Shaping a minibinder against molybdopterin synthase

A tryptophan on a strand of the molybdopterin synthase catalytic subunit, from a Planctomycetota bacterium, marked the site for this design. Around it lay a second tryptophan, a loop tyrosine and helices bearing charged side chains. A script made substitutions in a 69-residue minibinder, and each variant was compared with the best design so far, the current lead. All structures and binding changes here were predicted by computation, and none was observed in an experiment.

Target sequence: MASPSSPLRIRHARIHDGPLRGDLVSPAALIAPGHGALTSFLGVVRDHSRGRTVTALHYECYRPMAQKVLAALIDESAARFDRDLSASIVHGLGPMVPGDVALAIHVGSAHRAAALDACRHLIERIKQDLPMWKRERSADGTDAWLAGS

Starting binder: DEEEEEEEAIAKFVSKVLKHLIKEFGKDHPILRLVQARVEKAKKEGENIEELAEGLEEVVDEYAEEEEQ

Predicted complex (target, then binder):
């Protein structure tokens, strides 16, 4: 039944052009009989920010570094929370509108505490370490450059 | 105000890049001075964050090519 390379240690990190849709927001690829817990976080573009109505935004990142940072964060989370941890992180780039999904984090682990803790840790570390910024368009037509997530 | 927010975004971006380079190469590695010099150039020329990010990419890529002998 199971092979030595079974999917208990899926480690996927990707920068994707555009909003995340369909399979990119689904945790289904991480479902495994050896893992009793699977959790997800979806970062969704909101229609307000800084007291203003947001009509559009554009995510960008420092490409030489971004995917390496995401991959390293997954490895660190596995070492800290569950060596057999599965995780998938995809962050979108480019133009988006309110309601679009910009970030998808999925974490699978044998136990729910490890999955939830690792997911929260990844969210916080992405905010701290990922070299991402965004340009927000407000309803009045103005743009602002902001730190990512 | 919008200029202040952009300045904060640039500062956070630069901090993240330097933190990563220190972790990868060590705090005394020459790449850090090259990156810092490029940031100072961006300040003097009034570059936005996209222009700075492109410039930093060139600095890092140029250094990596010199390492591949």
């Amino acid at each position: 039944m199971a092979s030595p390379s079974s999917p208990l240690r899926i480690r996927h990190a990707r920068i994707h052009d555009g909003p995340l849709r369909g399979d990119l927001v689904s945790p289904a690829a991480l479902i495994a009989p050896g893992h009793g817990a699977l959790t997800s976080f979806l970062g969704v573009v909101r229609d307000h920010s800084r007291g203003r109505t947001v009509t559009a935004l554009h995510y960008e990142c420092y490409r030489p570094m971004a995917q390496k940072v995401l991959a390293a964060l997954i490895d660190e989370s596995a070492a800290r929370f569950d060596r057999d941890l599965s995780a998938s992180i995809v962050h979108g780039l480019g133009p988006m509108v309110p309601g679009d999904v910009a970030l998808a984090i999925h974490v699978g682990s044998a136990h729910r505490a490890a999955a939830l803790d690792a997911c929260r840790h990844l969210i916080e570390r992405i905010k701290q370490d990922l070299p991402m910024w965004k340009r927000e368009r407000s309803a009045d037509g103005t743009d602002a450059w902001l730190a990512g997530s | 105000d919008e200029e202040e927010e952009e300045e904060e975004a640039i500062a956070k971006f630069v901090s993240k890049v330097l933190k990563h380079l220190i972790k990868e190469f060590g705090k005394d590695h020459p790449i850090l001075r090259l990156v810092q010099a490029r940031v100072e150039k961006a300040k003097k020329e009034g570059e936005n964050i996209e222009e700075l990010a492109e410039g930093l990419e060139e600095v890092v890529d140029e250094y990596a090519e010199e390492e591949e002998q």

The binder initially met the target with its first and third helices. Its Phe13, Ile49 and Ala53 gathered around that tryptophan, the target's Trp133, while its Lys16 hydrogen-bonded to the target backbone at Lys127 and Leu130.

1. F13Y, H20F and E50K together were predicted to stabilize the complex. On the first helix, Tyr13 kept the old phenylalanine's contacts with the target's Pro131 and Trp133 but exchanged Tyr62 for Met132. His20 had touched only the target's Met65, whereas the more hydrophobic Phe20 also covered Lys68 and Val69. On the third helix, reversing the charge at position 50 swapped a salt bridge to the target's Arg135 for one to its Glu60. Any of these could have helped, and the variant became the current lead.

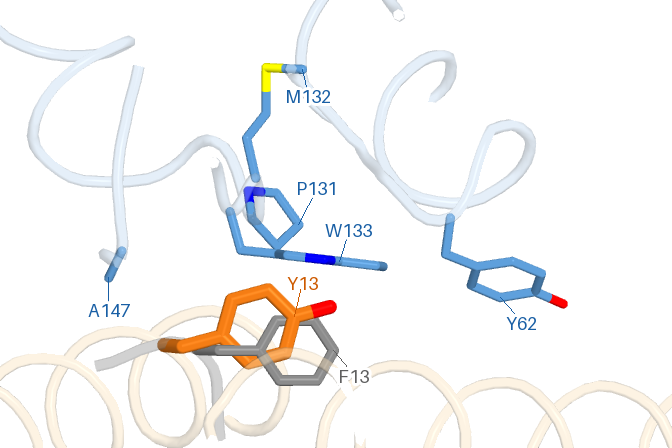
F13Y beside the target's Tyr62, Pro131, Met132 and Trp133, with the old side chain gray, the new one orange and target residues blue. Only one of the repeated predictions is pictured each time, with dashes for its possible hydrogen bonds; the text goes by what most predictions agree on, which may be fewer bonds.

2. With I49V, K50A and E62N, all on the third helix, the design was more likely to bind, by the model. The smaller Val49 held on to the target's Trp133 and Trp145 but gave up Leu146 and Ala147. Ala50 lost the salt bridge and lay against Trp133, and binder position 62 had no lasting contact before or after. These contacts did not readily explain the gain. All three substitutions were carried forward.

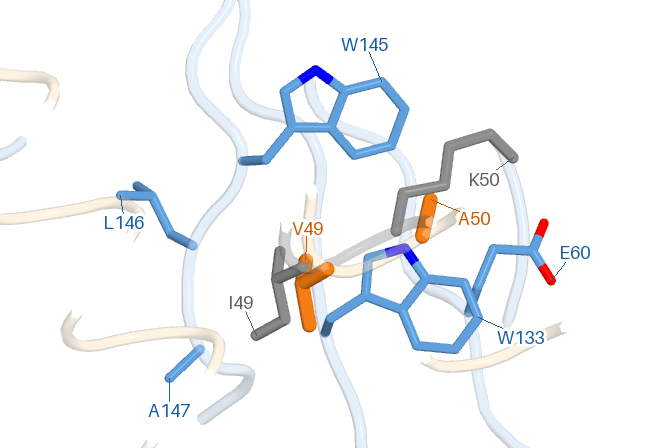
I49V and K50A near the target's Glu60, Trp133, Trp145, Leu146 and Ala147.

3. E6V, N48F and A50N were predicted to destabilize the complex severely. In the current lead, Glu6 on the first helix and Asn48 in a loop had rested on the target's Trp145, and Ala50 on its Trp133. The model could not place the variant reliably, leaving no new contacts to inspect. Disturbed packing around the tryptophans was a possible cause, and the variant was dropped.

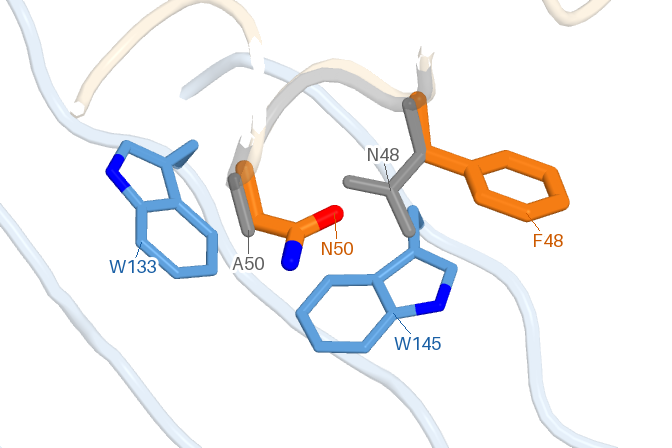
A50N and N48F beside the target's Trp133 and Trp145.

4. E57I, on its own, made binding more likely, by the model. Both the old and new side chains on the third helix lay against the target's Tyr62, but a branched hydrocarbon probably suited the ring better than a carboxylate did. Elsewhere, the binder's Val49 reached the target's Leu146, while the first helix lost contacts, including the salt bridge from Glu2 to the target's Arg52. Ile57 joined the current lead.

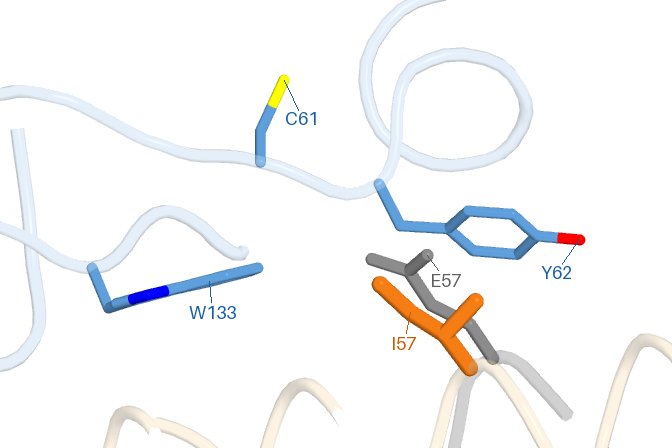
E57I with the target's Cys61, Tyr62 and Trp133.

5. E58K left the predicted stability of the complex essentially unchanged. Although it was next to Ile57 in sequence, position 58 made no persistent contact with the target as either glutamate or lysine, which probably explained why a charge reversal mattered so little. The current lead kept Glu58.

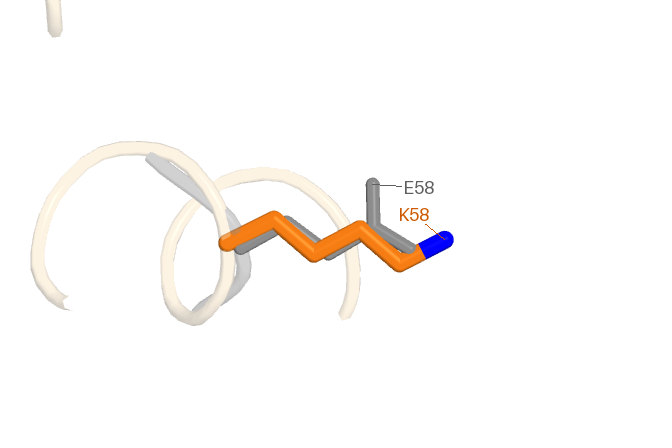
E58K, with no target residue near enough to be drawn.

6. The D61H variant was about as likely to bind as the current lead, by the model. Asp61, on the third helix, had hydrogen-bonded to the target's Tyr62 and leaned against it, while histidine only grazed it. The binder's Val60 also lost touch with that tyrosine, and its Ile57 picked up the target's Trp133. Either the changes offset one another or the hydrogen bond was worth little. Asp61 stayed.

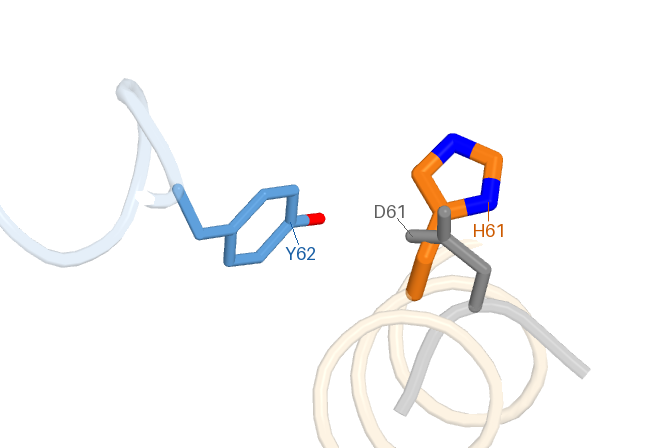
D61H next to the target's Tyr62.

7. Combining F20A, I57M and V60A made the design far less likely to bind, by the model. Phe20 had covered the target's Met65, Lys68 and Val69, while Ile57 and Val60 had met its Tyr62. No dependable bound structure emerged. The alanines presumably stripped hydrophobic surface from both patches at once, though the loss could not be assigned to one substitution. None was kept.

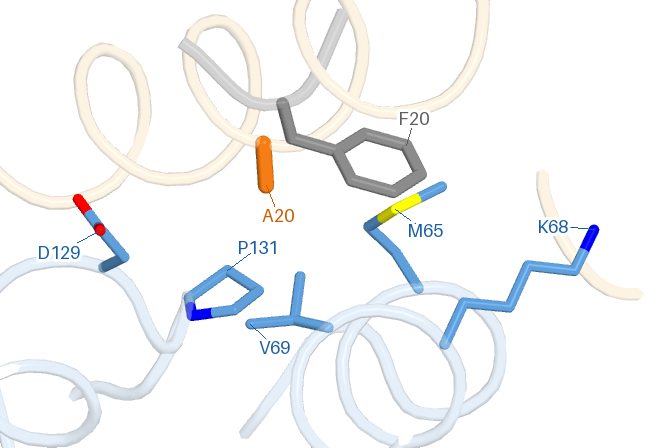
F20A with the target's Met65, Lys68, Val69, Asp129 and Pro131.

8. The pair K12E and A50K was predicted to stabilize the complex. On the first helix, Glu12 settled against the target's Ala147, which lysine had only brushed. Ala50 had by then been resting on the target's Trp145; the restored Lys50 lay along both tryptophans and regained the salt bridge to the target's Glu60. Lysine's long hydrocarbon stem and charged tip seemed well matched to that spot, although an earlier variant had improved while losing it. Both substitutions entered the current lead.

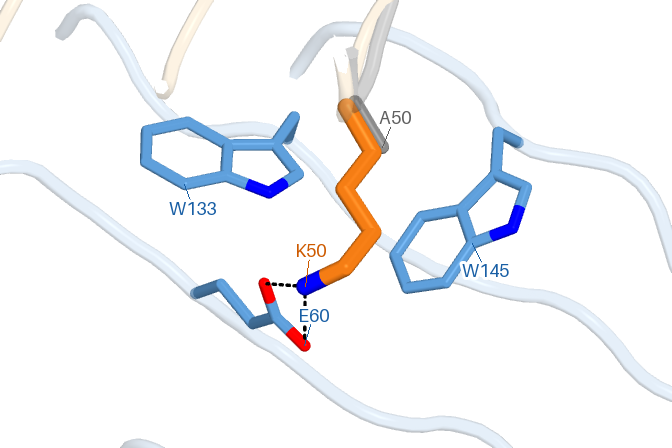
A50K among the target's Glu60, Trp133 and Trp145.

9. E3A made no appreciable difference to the likelihood of binding, by the model. Near the start of the first helix, neither the glutamate nor the alanine engaged the target consistently, so there was apparently little to gain or lose. Glu3 was retained.

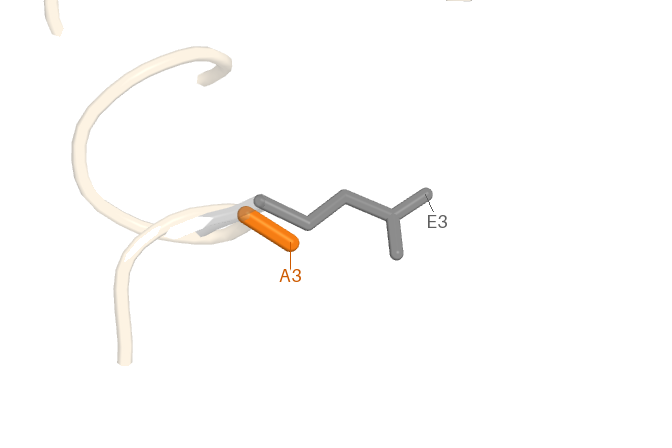
E3A, shown without target residues because none lies close enough.

10. A large predicted destabilization of the complex followed Y13L, V49L and K50Q. Leu13 still touched the target's Pro131 and Trp133 but missed Met132, and Leu49 had the same partners as valine. Gln50 replaced the salt bridge to the target's Glu60 with a hydrogen bond to Trp133, and the binder's Asn48 slipped off Trp145. Losing the aromatic ring at position 13 may have mattered; the missing bridge was an incomplete explanation, since earlier leads had managed without it. The variant was discarded.

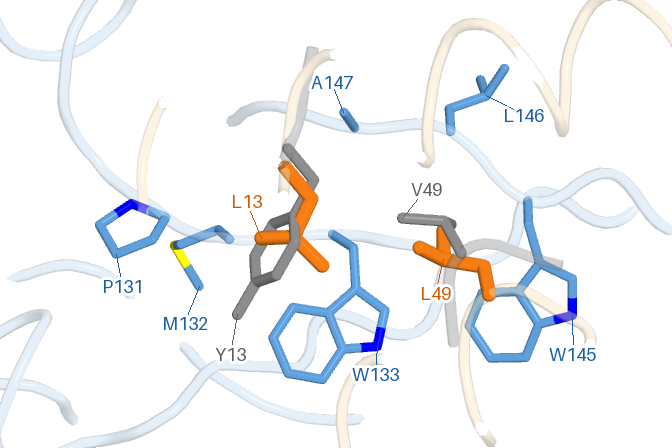
V49L and Y13L against the target's Pro131, Met132, Trp133, Trp145 and Leu146.

11. K16E alone left the design much less likely to bind, by the model. From the first helix, Lys16 had hydrogen-bonded to the backbone of the target's Lys127 and lain across Gln128, Asp129 and Pro131. The variant had no trustworthy binding pose. Glutamate cannot donate a hydrogen bond to a backbone carbonyl, and it would have brought negative charge close to Asp129, both plausible reasons for the loss. Lys16 remained.

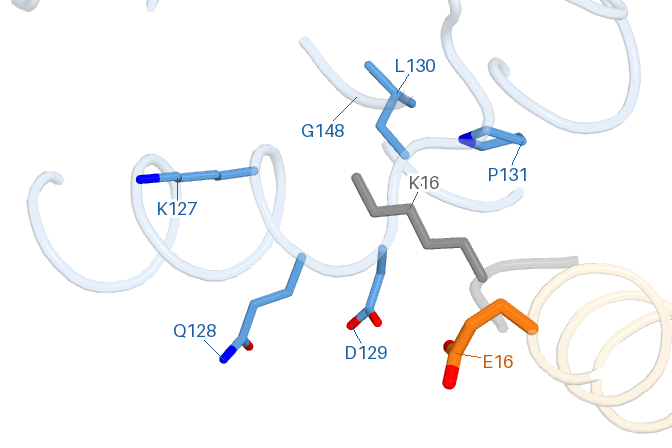
K16E beside the target's Lys127, Gln128, Asp129, Leu130 and Pro131.

12. E12K, V17L and F20Y, all on the first helix, were predicted to destabilize the complex greatly. Glu12 had touched the target's Ala147, while Val17 and Phe20 had shared its Met65. The model found no convincing arrangement for the variant. Earlier leads had tolerated Lys12, so crowding from the leucine or the added hydroxyl near Met65 and Val69 seemed the likelier cause, though neither was tested alone. The current lead stood.

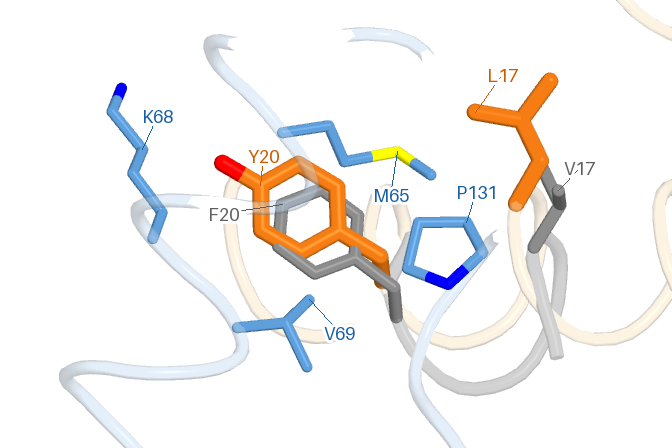
F20Y and V17L near the target's Met65, Lys68, Val69 and Pro131.

13. With E12Q, the complex was predicted to be about as stable as before. Glutamine made only glancing contact with the target's Ala147, where glutamate had sat more closely. This suggested that neither that contact nor the negative charge contributed much. The substitution was not adopted.

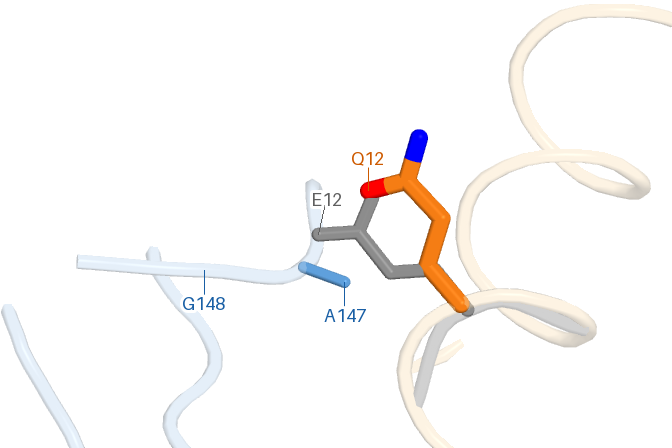
E12Q by the target's Ala147 and Gly148.

14. By the model, A9F, K16N and N48Y sharply reduced the likelihood of binding. The binder's Ala9 had fitted against the target's Leu146, its Asn48 against Trp145, and its Lys16 against the backbone at Lys127. No reliable pose was obtained. Asparagine was probably too short and lacked the charge to stand in for lysine, and either new ring could have clashed. All three were set aside.

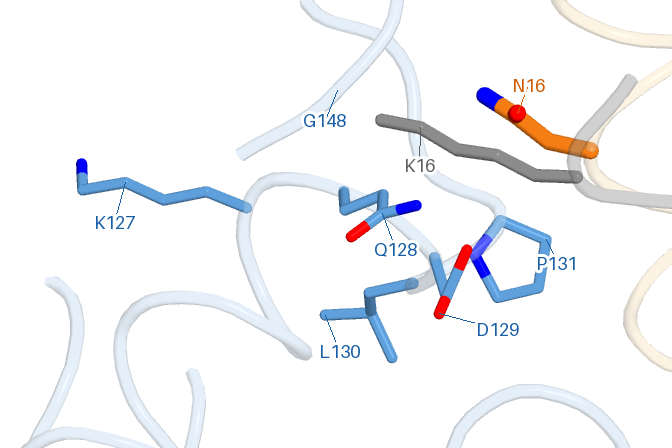
K16N with the target's Lys127, Gln128, Asp129, Leu130 and Pro131.

15. S15R, H29S and D61E were predicted to stabilize the complex. Position 15 on the first helix and position 29 in a loop made no regular target contact in either form. Glu61 preserved the aspartate's hydrogen bond and packing with the target's Tyr62. The contacts thus offered no clear explanation, although arginine and glutamate generally favor helices more than serine and aspartate do. This variant became the current lead.

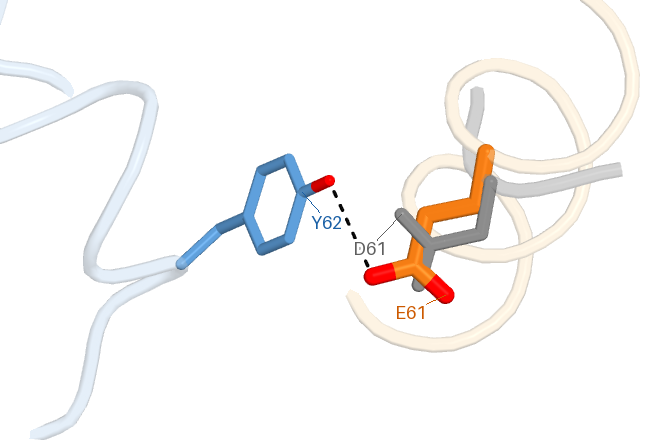
D61E alongside the target's Tyr62.

16. I57L with V60I produced a design less likely to bind, by the model. Leu57 still lay on the target's Tyr62, and Ile60 skimmed it just as valine had. With the partners unchanged and both substitutions hydrophobic, the cause was unclear, but side-chain shape may have mattered beside this ring. Ile57 and Val60 were kept.

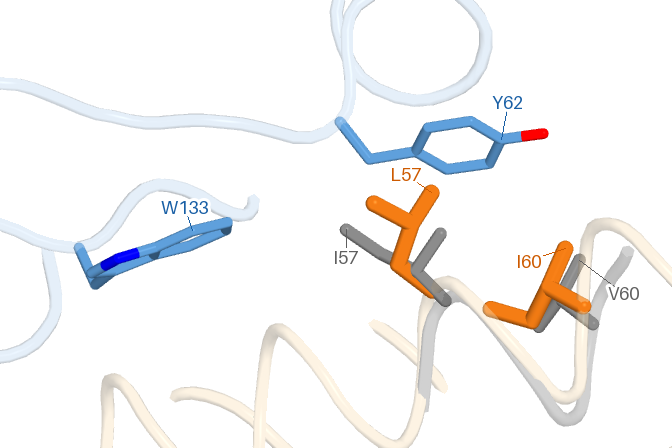
I57L and V60I near the target's Tyr62 and Trp133.

17. E12I was predicted to neither stabilize nor destabilize the complex noticeably. Isoleucine rested on the target's Ala147 as glutamate had. Together with the glutamine result, this pointed to a permissive position where extra hydrophobicity earned little. Glu12 stayed in place.

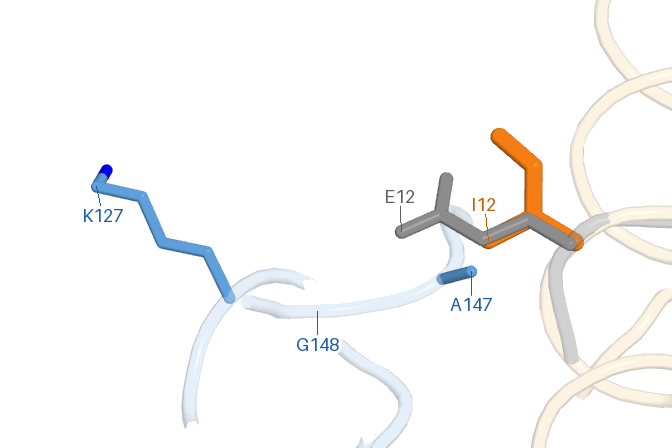
E12I with the target's Lys127, Ala147 and Gly148.

The best design overall was variant 15, which carried K12E, F13Y, S15R, H20F, H29S, I49V, E50K, E57I, D61E and E62N. By the model, it was far more likely to bind than the starting design, and its interface was predicted with confidence.

Final binder: DEEEEEEEAIAEYVRKVLKFLIKEFGKDSPILRLVQARVEKAKKEGENVKELAEGLIEVVENYAEEEEQ

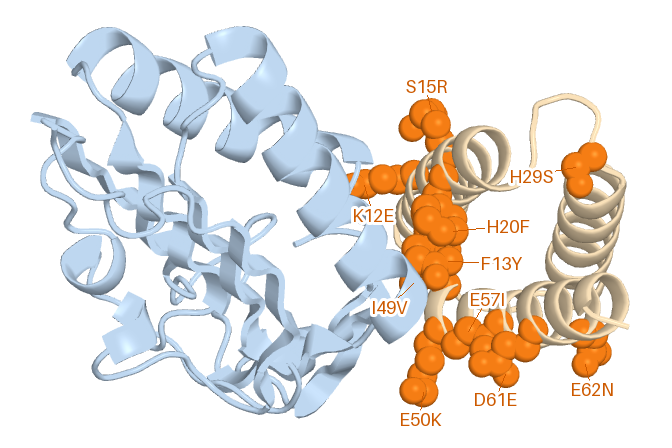
The whole final complex, with the target pale blue, the binder pale orange and side chains that differ from the start as orange spheres.

The predictions favored a binder that covered the target's hydrophobic patches with well-fitted side chains. The clearest evidence came from single substitutions: lysine over glutamate at binder position 16, facing the target backbone at Lys127 and Leu130, and isoleucine over glutamate at 57, against the target's Tyr62. Grouped substitutions supported an aromatic ring at 13 on the target's Pro131, Met132 and Trp133, phenylalanine at 20 on its Met65 and Val69, and a compact valine at 49 by its tryptophans. Lysine at 50 suited the target's Glu60, though alanine was also tolerated. Around this core, the binder's Glu5, Lys19, Lys23 and Glu24 formed salt bridges with the target's Arg50, Asp129, Glu76 and Lys68, respectively, but were never varied.

The predictions argued most directly against an acid at binder position 16. With less certainty, they disfavored shrinking the side chains at 13, 20 and 60, adding bulk at 9, 17, 20 or 48, and placing an amide at 50. Positions 3, 12 and 58 appeared to leave room for choice.